Nanobody variants against a bacterial IS200/IS605 family transposase

The target was a bacterial IS200/IS605 family transposase: MEYQRDEHRVHLIVYHLVWTPKRRKAVLTGAIGLDCRALIEAKCTEKGWDVIELAVQPDHIHLFVRVWPNVSAADVVKECKGVTSHDLRVKYPSLRRLPSLWTRSYFAATAGNVSSETVKRYIEAQKGI

The binder began as this nanobody, numbered sequentially rather than by an antibody scheme: QVQLVETGGGLVQPGGSLRLSCTASGFTIDDALMNWVRQAPGKGLEWLSGIFVAIPFIYYADSVKGRFTISRDNAKNTLYLQMNSLQPDDTAVYFCAKFEGVVIETLSSVDGVIWGQGTQVTVSS

In silico complex, binder last:
Amino acid sequence: MEYQRDEHRVHLIVYHLVWTPKRRKAVLTGAIGLDCRALIEAKCTEKGWDVIELAVQPDHIHLFVRVWPNVSAADVVKECKGVTSHDLRVKYPSLRRLPSLWTRSYFAATAGNVSSETVKRYIEAQKGI
Amino acid sequence: QVQLVETGGGLVQPGGSLRLSCTASGFTIDDALMNWVRQAPGKGLEWLSGIFVAIPFIYYADSVKGRFTISRDNAKNTLYLQMNSLQPDDTAVYFCAKFEGVVIETLSSVDGVIWGQGTQVTVSS
């Protein structure tokens, strides 16, 4: 991330993003889950987005990502859904049984309005279930 | 024809309860992000609660947590808001909404929004 060094400090945005496979199917297990994680991380690196935390659960994704202010939550979700839907459905025939890999919807909150400890507890609760 | 219709508003005394309903037509709610939002007199929109799929994907604003409960009945394609311990500052028009995505703190980055007409809730003695 490049900072502006003049009288104005650039503020980055942290998004907490959540989305699920179509019909909340628990398909993100084993190799599929590992590949899903790798694809999301690679896409974020390609786009210059800083992954703070990524949890791939069997039936949902949690992504905490730091971005420039002109990057919307929708932009991040769209790119991550696109690459994972395409590549995972090519590699894993079982995923082609779904009408689409992901739901259209997602949940987003800015972590700048939520304490680091609150965000960490939320992630831990999702992983422990 | 995509439509959301809220019912169940009305006048209630402080400490009372109401259950709002929102029936969807033209789409199914079972994999949508369904939400309740309110607008108090002279105020902006306040997001209250959302349900994405099922537990654990139910979210509440701090202002209503513990008093309000969101739920849904997929067979009836209906979203509910159970409101308990109502106080005068809960007086507002309550909207049911489908969002494709939302940044809950500001409601400024909403995608694919479908709103109901709203239902009035008035809490007064």
């Amino acid at each position: 991330m490049e900072y502006q060094r003049d009288e104005h400090r650039v503020h980055l945005i942290v998004y907490h993003l959540v989305w699920t496979p179509k019909r909340r199917k628990a398909v993100l297990t084993g190799a599929i889950g590992l590949d899903c994680r790798a694809l999301i991380e690679a896409k974020c690196t390609e786009k210059g987005w800083d992954v703070i935390e990524l949890a791939v659960q069997p039936d949902h994704i949690h992504l905490f990502v730091r971005v420039w202010p002109n990057v919307s939550a929708a932009d991040v979700v769209k790119e991550c859904k696109g690459v994972t839907s395409h590549d995972l459905r090519v590699k894993y025939p079982s995923l082609r049984r779904l009408p689409s890999l992901w739901t259209r919807s997602y949940f987003a909150a800015t972590a700048g309005n939520v304490s680091s400890e609150t965000v960490k507890r939320y992630i831990e609760a999702q992983k422990g279930i | 024809q995509v439509q959301l219709v809220e019912t169940g508003g009305g006048l209630v005394q402080p400490g009372g309860s109401l259950r709002l309903s929102c029936t969807a037509s033209g789409f199914t709610i079972d994999d949508a992000l369904m939400n309740w939002v309110r607008q108090a007199p002279g105020k902006g929109l306040e997001w209250l609660s959302g349900i994405f799929v099922a537990i654990p994907f139910i979210y509440y604003a701090d202002s209503v947590k513990g008093r309000f409960t969101i739920s849904r009945d997929n067979a009836k394609n209906t979203l509910y808001l159970q409101m308990n311990s109502l106080q005068p500052d809960d007086t507002a028009v309550y909207f049911c909404a489908k969002f494709e995505g939302v940044v809950i703190e500001t409601l400024s980055s909403v995608d694919g929004v479908i709103w109901g007409q709203g239902t009035q809730v008035t809490v007064s003695s």

Every structure and outcome here was computed, with no binding experiment behind it.

The first mutant carried F57Y in CDR2 and V103S in CDR3. Relative to the starting nanobody, the pair was predicted to disfavor complex formation. F57 had rested against target V18, R24 and H60, while V103 had only grazed the target. Both edits added a hydroxyl, perhaps unwelcome there, but the mutant could not be placed reliably, so its contacts were unknown.

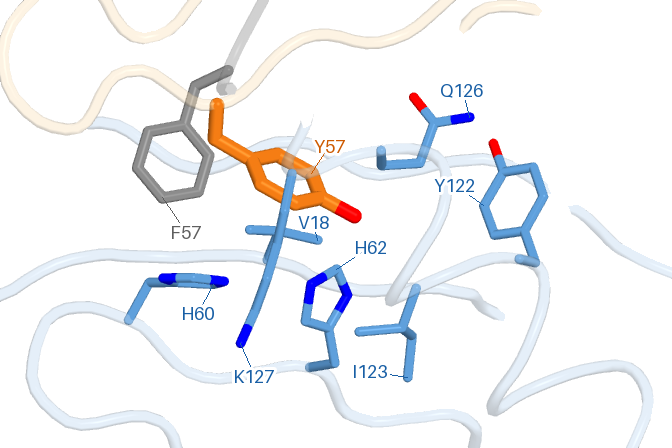
F57Y near target V18, H60 and H62, with the old side chain gray, the new one orange and target residues blue. In every panel, a dashed line is a polar contact in that particular model; the discussion ignores those that don't recur across predictions.

With V53E applied to the starting nanobody, predicted binding was roughly maintained. Valine had leaned on target R24, and although glutamate could in principle pair with that arginine, it merely brushed T20, R24 and T103. Binder F57 picked up target H62, possibly offsetting the loss.

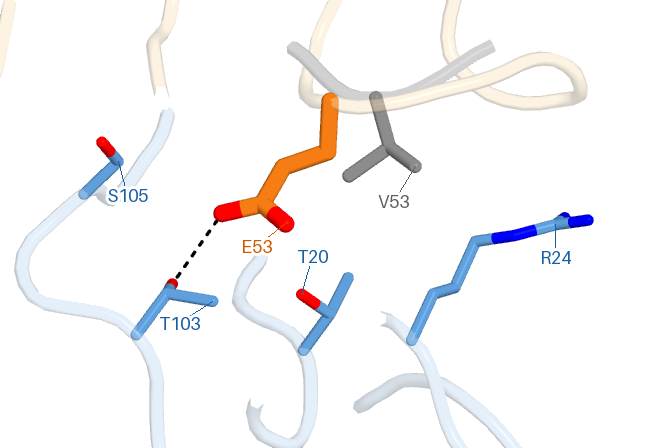
V53E beside target T20, R24 and T103.

When introduced into the starting nanobody, F99N and D111W impaired predicted binding. Binder F99 had lightly touched target S105, and D111 had skimmed target A74 and Y106. Such faint contacts did not explain the result, and the mutant gave no dependable structure.

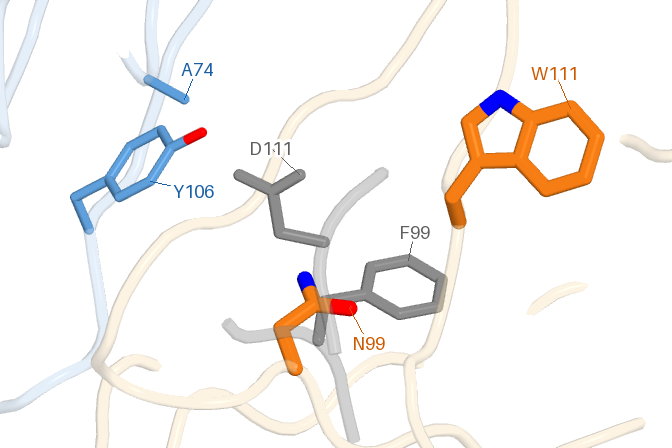
D111W and F99N, overlaid on the earlier pose, near target A74 and Y106.

Relative to the start, I104V with T106D was predicted to favor complex formation. V104 kept isoleucine's contacts with target F107 and A109 and added a backbone hydrogen bond to A108, although binder E105 lost its bond to target T110. Position 106 made no lasting contact in either form. The smaller valine may have let CDR3 settle against the target strand, but neither edit was tested alone. This mutant became the parent sequence, the best design so far and the base for further edits.

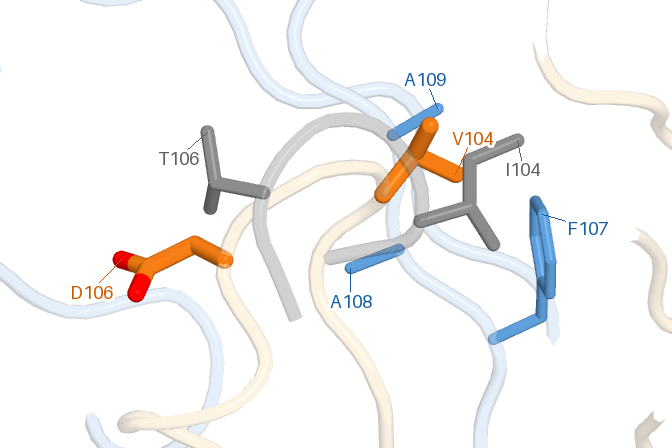
I104V and T106D with target F107, A108 and A109.

With D30E and G101L applied, modelled binding was greatly reduced. Binder D30 had only grazed target R24, as G101 had target Y106, and no trustworthy complex emerged afterward. Glycine can matter through its small size and backbone freedom, either of which leucine might have compromised.

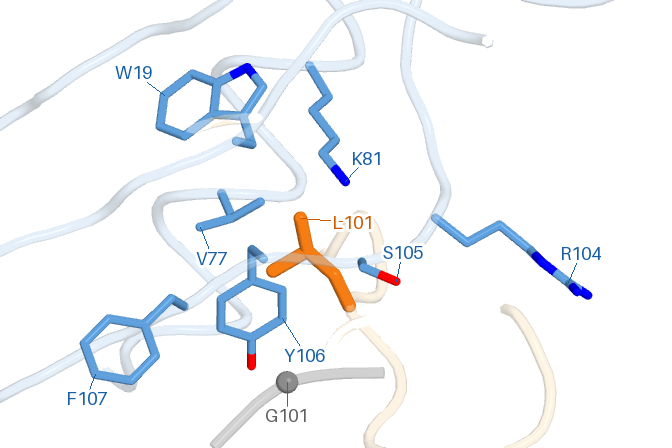
G101L, overlaid on the earlier pose, among target W19, K81 and Y106.

When introduced into the parent sequence, L33A and E100H weakened predicted binding. L33 had lain against target F107, and the backbone of E100 had bonded to that of target Y106. The new arrangement was uncertain, but alanine offered less nonpolar surface, and histidine removed a negative charge near target R104.

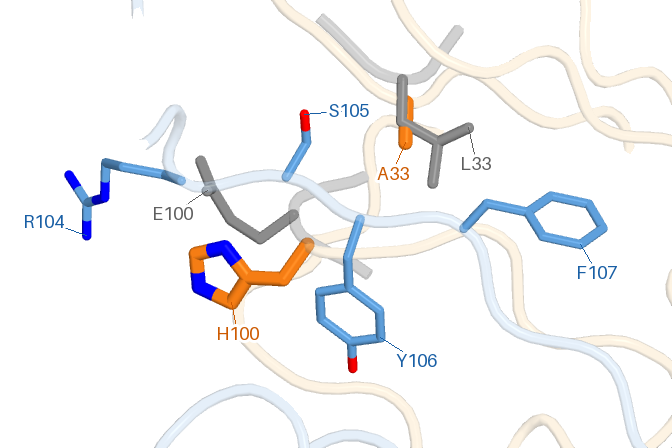
E100H and L33A with target R104, Y106 and F107.

Relative to the parent sequence, I55T with F57M was predicted to disfavor the complex. I55 had contacted target H60, while the F57 ring had nestled among target H16, V18, H62, F107 and Y122. The mutant's placement was unresolved; a small polar threonine and a flexible methionine plausibly covered this patch less well.

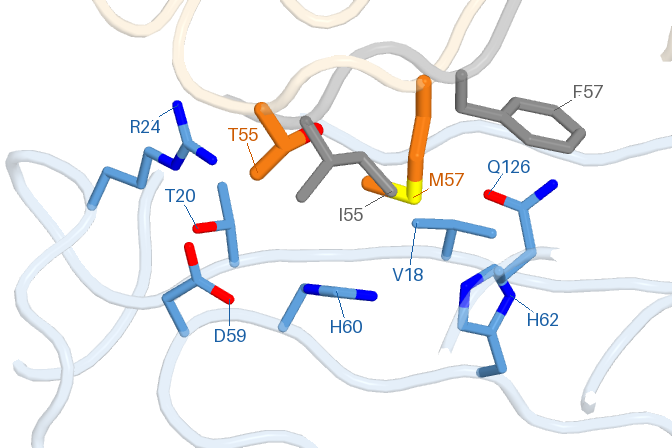
F57M and I55T near target V18, H60 and H62.

With D31Q and F52N applied, computed binding fell sharply. D31 had made only glancing contacts in this parent sequence, but F52 had spanned target V18, W19, T20, S105 and Y106. Putting a polar amide there seemed the likelier cause, though the edits were not separated and no reliable structure showed their effects.

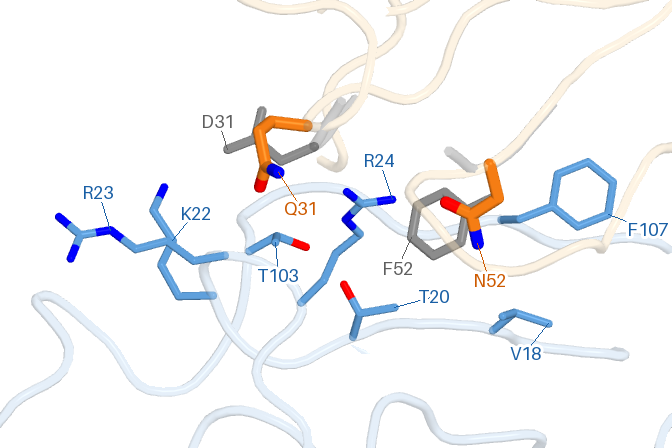
F52N and D31Q, overlaid on the earlier pose, near target V18, T20 and K22.

Introduced alone, G101I severely impaired predicted binding. Glycine had scarcely met target Y106, and the isoleucine mutant found no convincing placement. Together with the earlier leucine mutant, this suggested that the loop needed either very little bulk here or a backbone shape that glycine adopts easily.

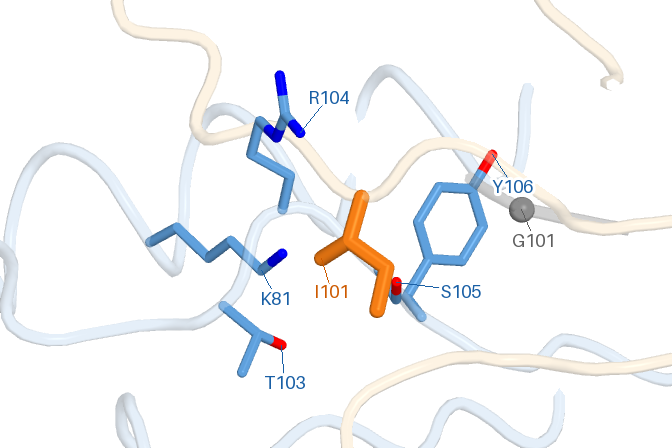
G101I, overlaid on the earlier pose, beside target K81, R104 and Y106.

Relative to the parent sequence, V102G was predicted to favor complex formation strongly. Valine had pressed on target F107 and shared a backbone hydrogen bond with A108; glycine instead bonded through its backbone to target Y106. Binder F52 gained target F107, while binder E105 gained target A109 and recovered its bond to the T110 backbone. Removing a side chain apparently let the surrounding residues fit better. This mutant became the parent sequence.

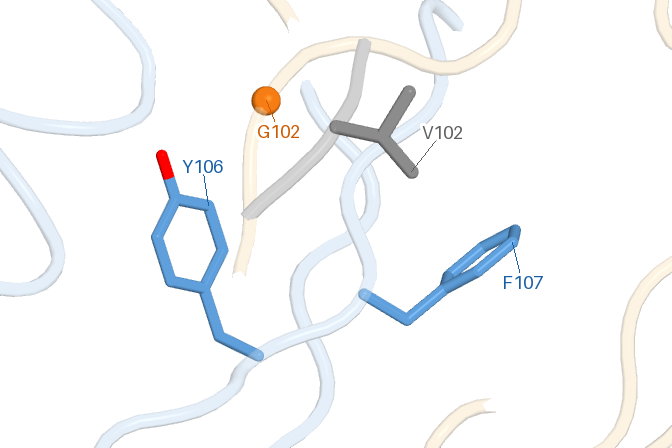
V102G with target Y106 and F107.

With F52L and A54L applied, predicted binding was enhanced. L52 held target V18 and F107 but gave up W19, S105 and Y106. Where A54 had engaged only target R24, L54 reached T20, R23 and R24, and the backbone hydrogen bond to R24 now came from binder I55. Broader coverage of this target loop may have outweighed the lost ring contacts. Both edits were carried into the parent sequence.

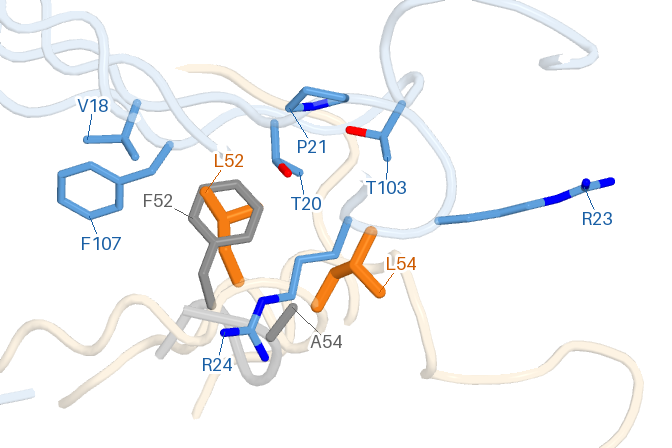
F52L and A54L among target V18, T20, R23, R24 and F107.

When introduced into this binder, L54G impaired predicted binding. Glycine kept only a faint touch on target R24, and binder I55 lost its hydrogen bond there, although L52 gained target T20. Leucine's bulk therefore seemed to help hold CDR2 against the target loop.

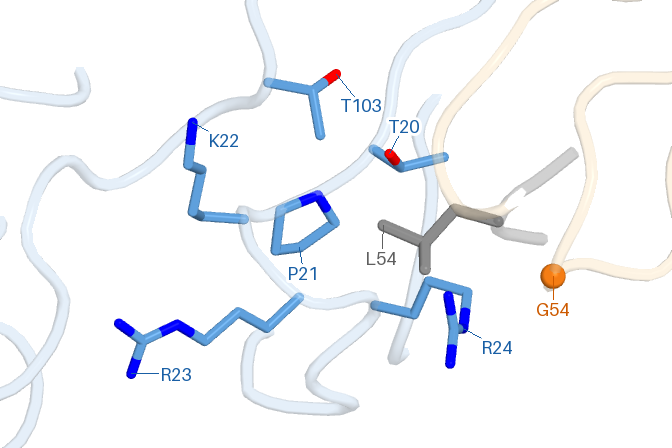
L54G beside target T20, R23 and R24.

Relative to the same parent sequence, L54P was predicted to disfavor the complex strongly. Proline still lay against target R24, but binder I55 lost its bond to R24 and its contacts with target T20 and H60. New contacts from binder D31, P56 and Y59 suggested a shifted fit, perhaps forced by proline's rigid backbone.

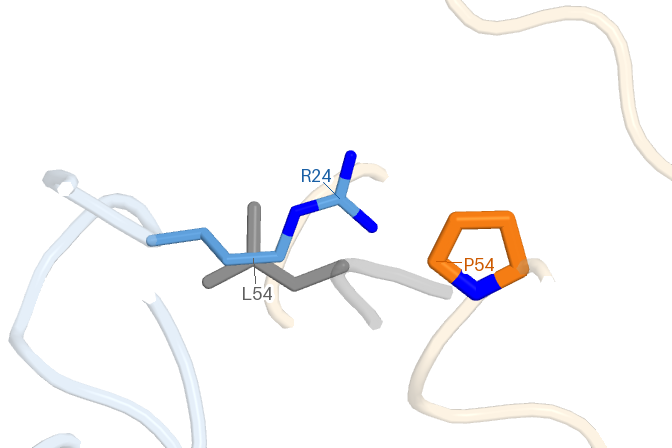
L54P at target R24, with the old binder overlaid on the new pose.

With L33Q and L52I applied, modelled binding was reduced. Q33 still met target F107, and I52 still met target V18 and F107, so their own contacts offered no explanation. Nearby, however, binder L54 lost target R23 and I55 lost its bond to target R24. Added polarity or altered branching may have nudged CDR2, at a cost that a new bond from binder I58 to target Q126 did not repay.

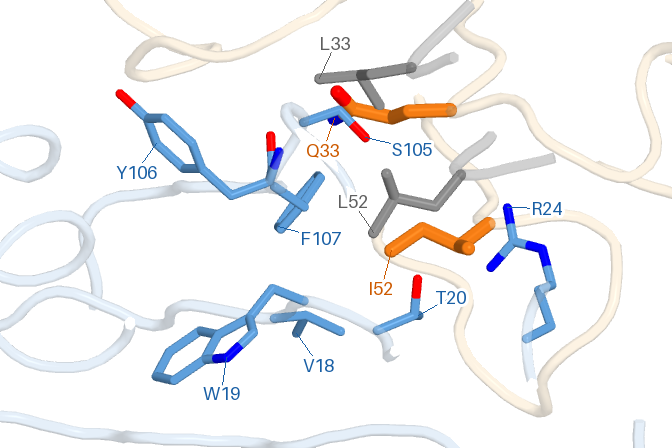
L52I and L33Q near target V18 and F107.

When introduced together, D31S and A32Y greatly impaired predicted binding. D31 had formed a salt bridge with target K22 and a backbone hydrogen bond to S105. Serine kept neither, and tyrosine, like alanine before it, only skimmed target S105. CDR2 also lost contacts with target R23 and H62 and its bond to R24. Both the missing charge and the added bulk could have contributed.

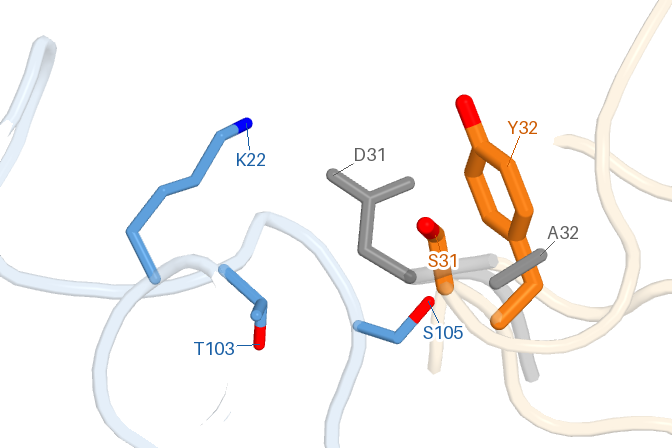
D31S and A32Y with target K22, T103 and S105.

Relative to the parent sequence, I55F with F57V was predicted to disfavor complex formation heavily. F55 gave up isoleucine's hold on target T20 and H60, along with the bond to R24. V57 retained target V18 but no longer reached H16, H62 or F107. Both positions stayed hydrophobic, so shape and size appeared to matter too.

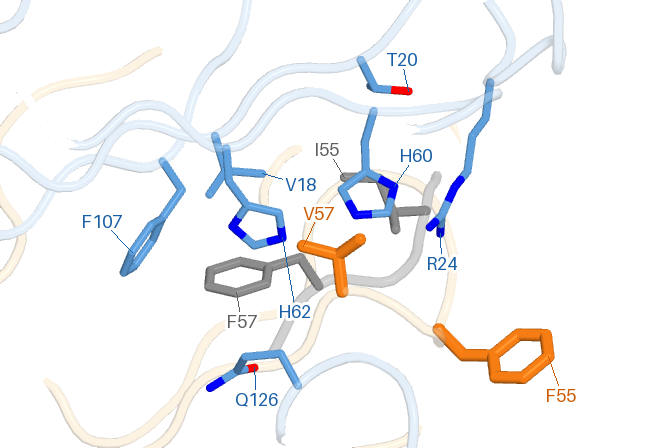
F57V and I55F among target V18, R24, H60 and H62.

With L54D and Y59A applied, expected binding was reduced. D54 formed a salt bridge with target R24 but lost T20 and R23, while A59 kept target F107 and lost A109. Binder I55 also lost its bond to target R24, and binder R72 came close to that same positive residue. The new charge pair apparently could not make up for these costs.

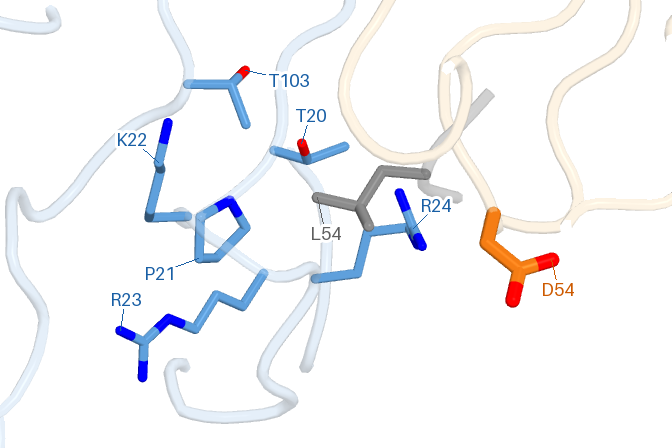
L54D beside target T20, R23 and R24.

The best design overall thus carried F52L, A54L, V102G, I104V and T106D. It was predicted to bind far better than the start, with moderate confidence in the modelled interface.

Its sequence was: QVQLVETGGGLVQPGGSLRLSCTASGFTIDDALMNWVRQAPGKGLEWLSGILVLIPFIYYADSVKGRFTISRDNAKNTLYLQMNSLQPDDTAVYFCAKFEGGVVEDLSSVDGVIWGQGTQVTVSS

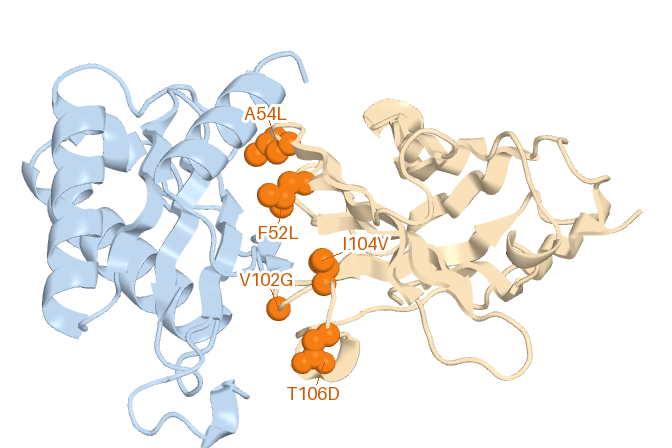
The whole final complex, with the target pale blue, the binder pale orange and side chains that differ from the start as orange spheres.

What, then, did this target want from a binder? The predictions favored well-fitted hydrophobic side chains in CDR2: leucine at 52 against target V18 and F107, leucine at 54 and isoleucine at 55 along the target loop from T20 to R24, and phenylalanine at 57 against target H16, V18 and H62. Binder L33 and Y59 added further cover for target F107. In CDR3 they favored glycines at 101 and 102, with positions 100, 102 and a compact V104 making backbone hydrogen bonds to target Y106 and A108. Acidic binder residues D31 and E100 paired with target K22 and R104.

The predictions argued against bulk at binder position 101 and against glycine or proline at 54. With less certainty, because those edits came in pairs, they also disfavored polar replacements in the hydrophobic patch, losing the ring at 57 or the acid at 31, and trading leucine's broad contact at 54 for a salt bridge.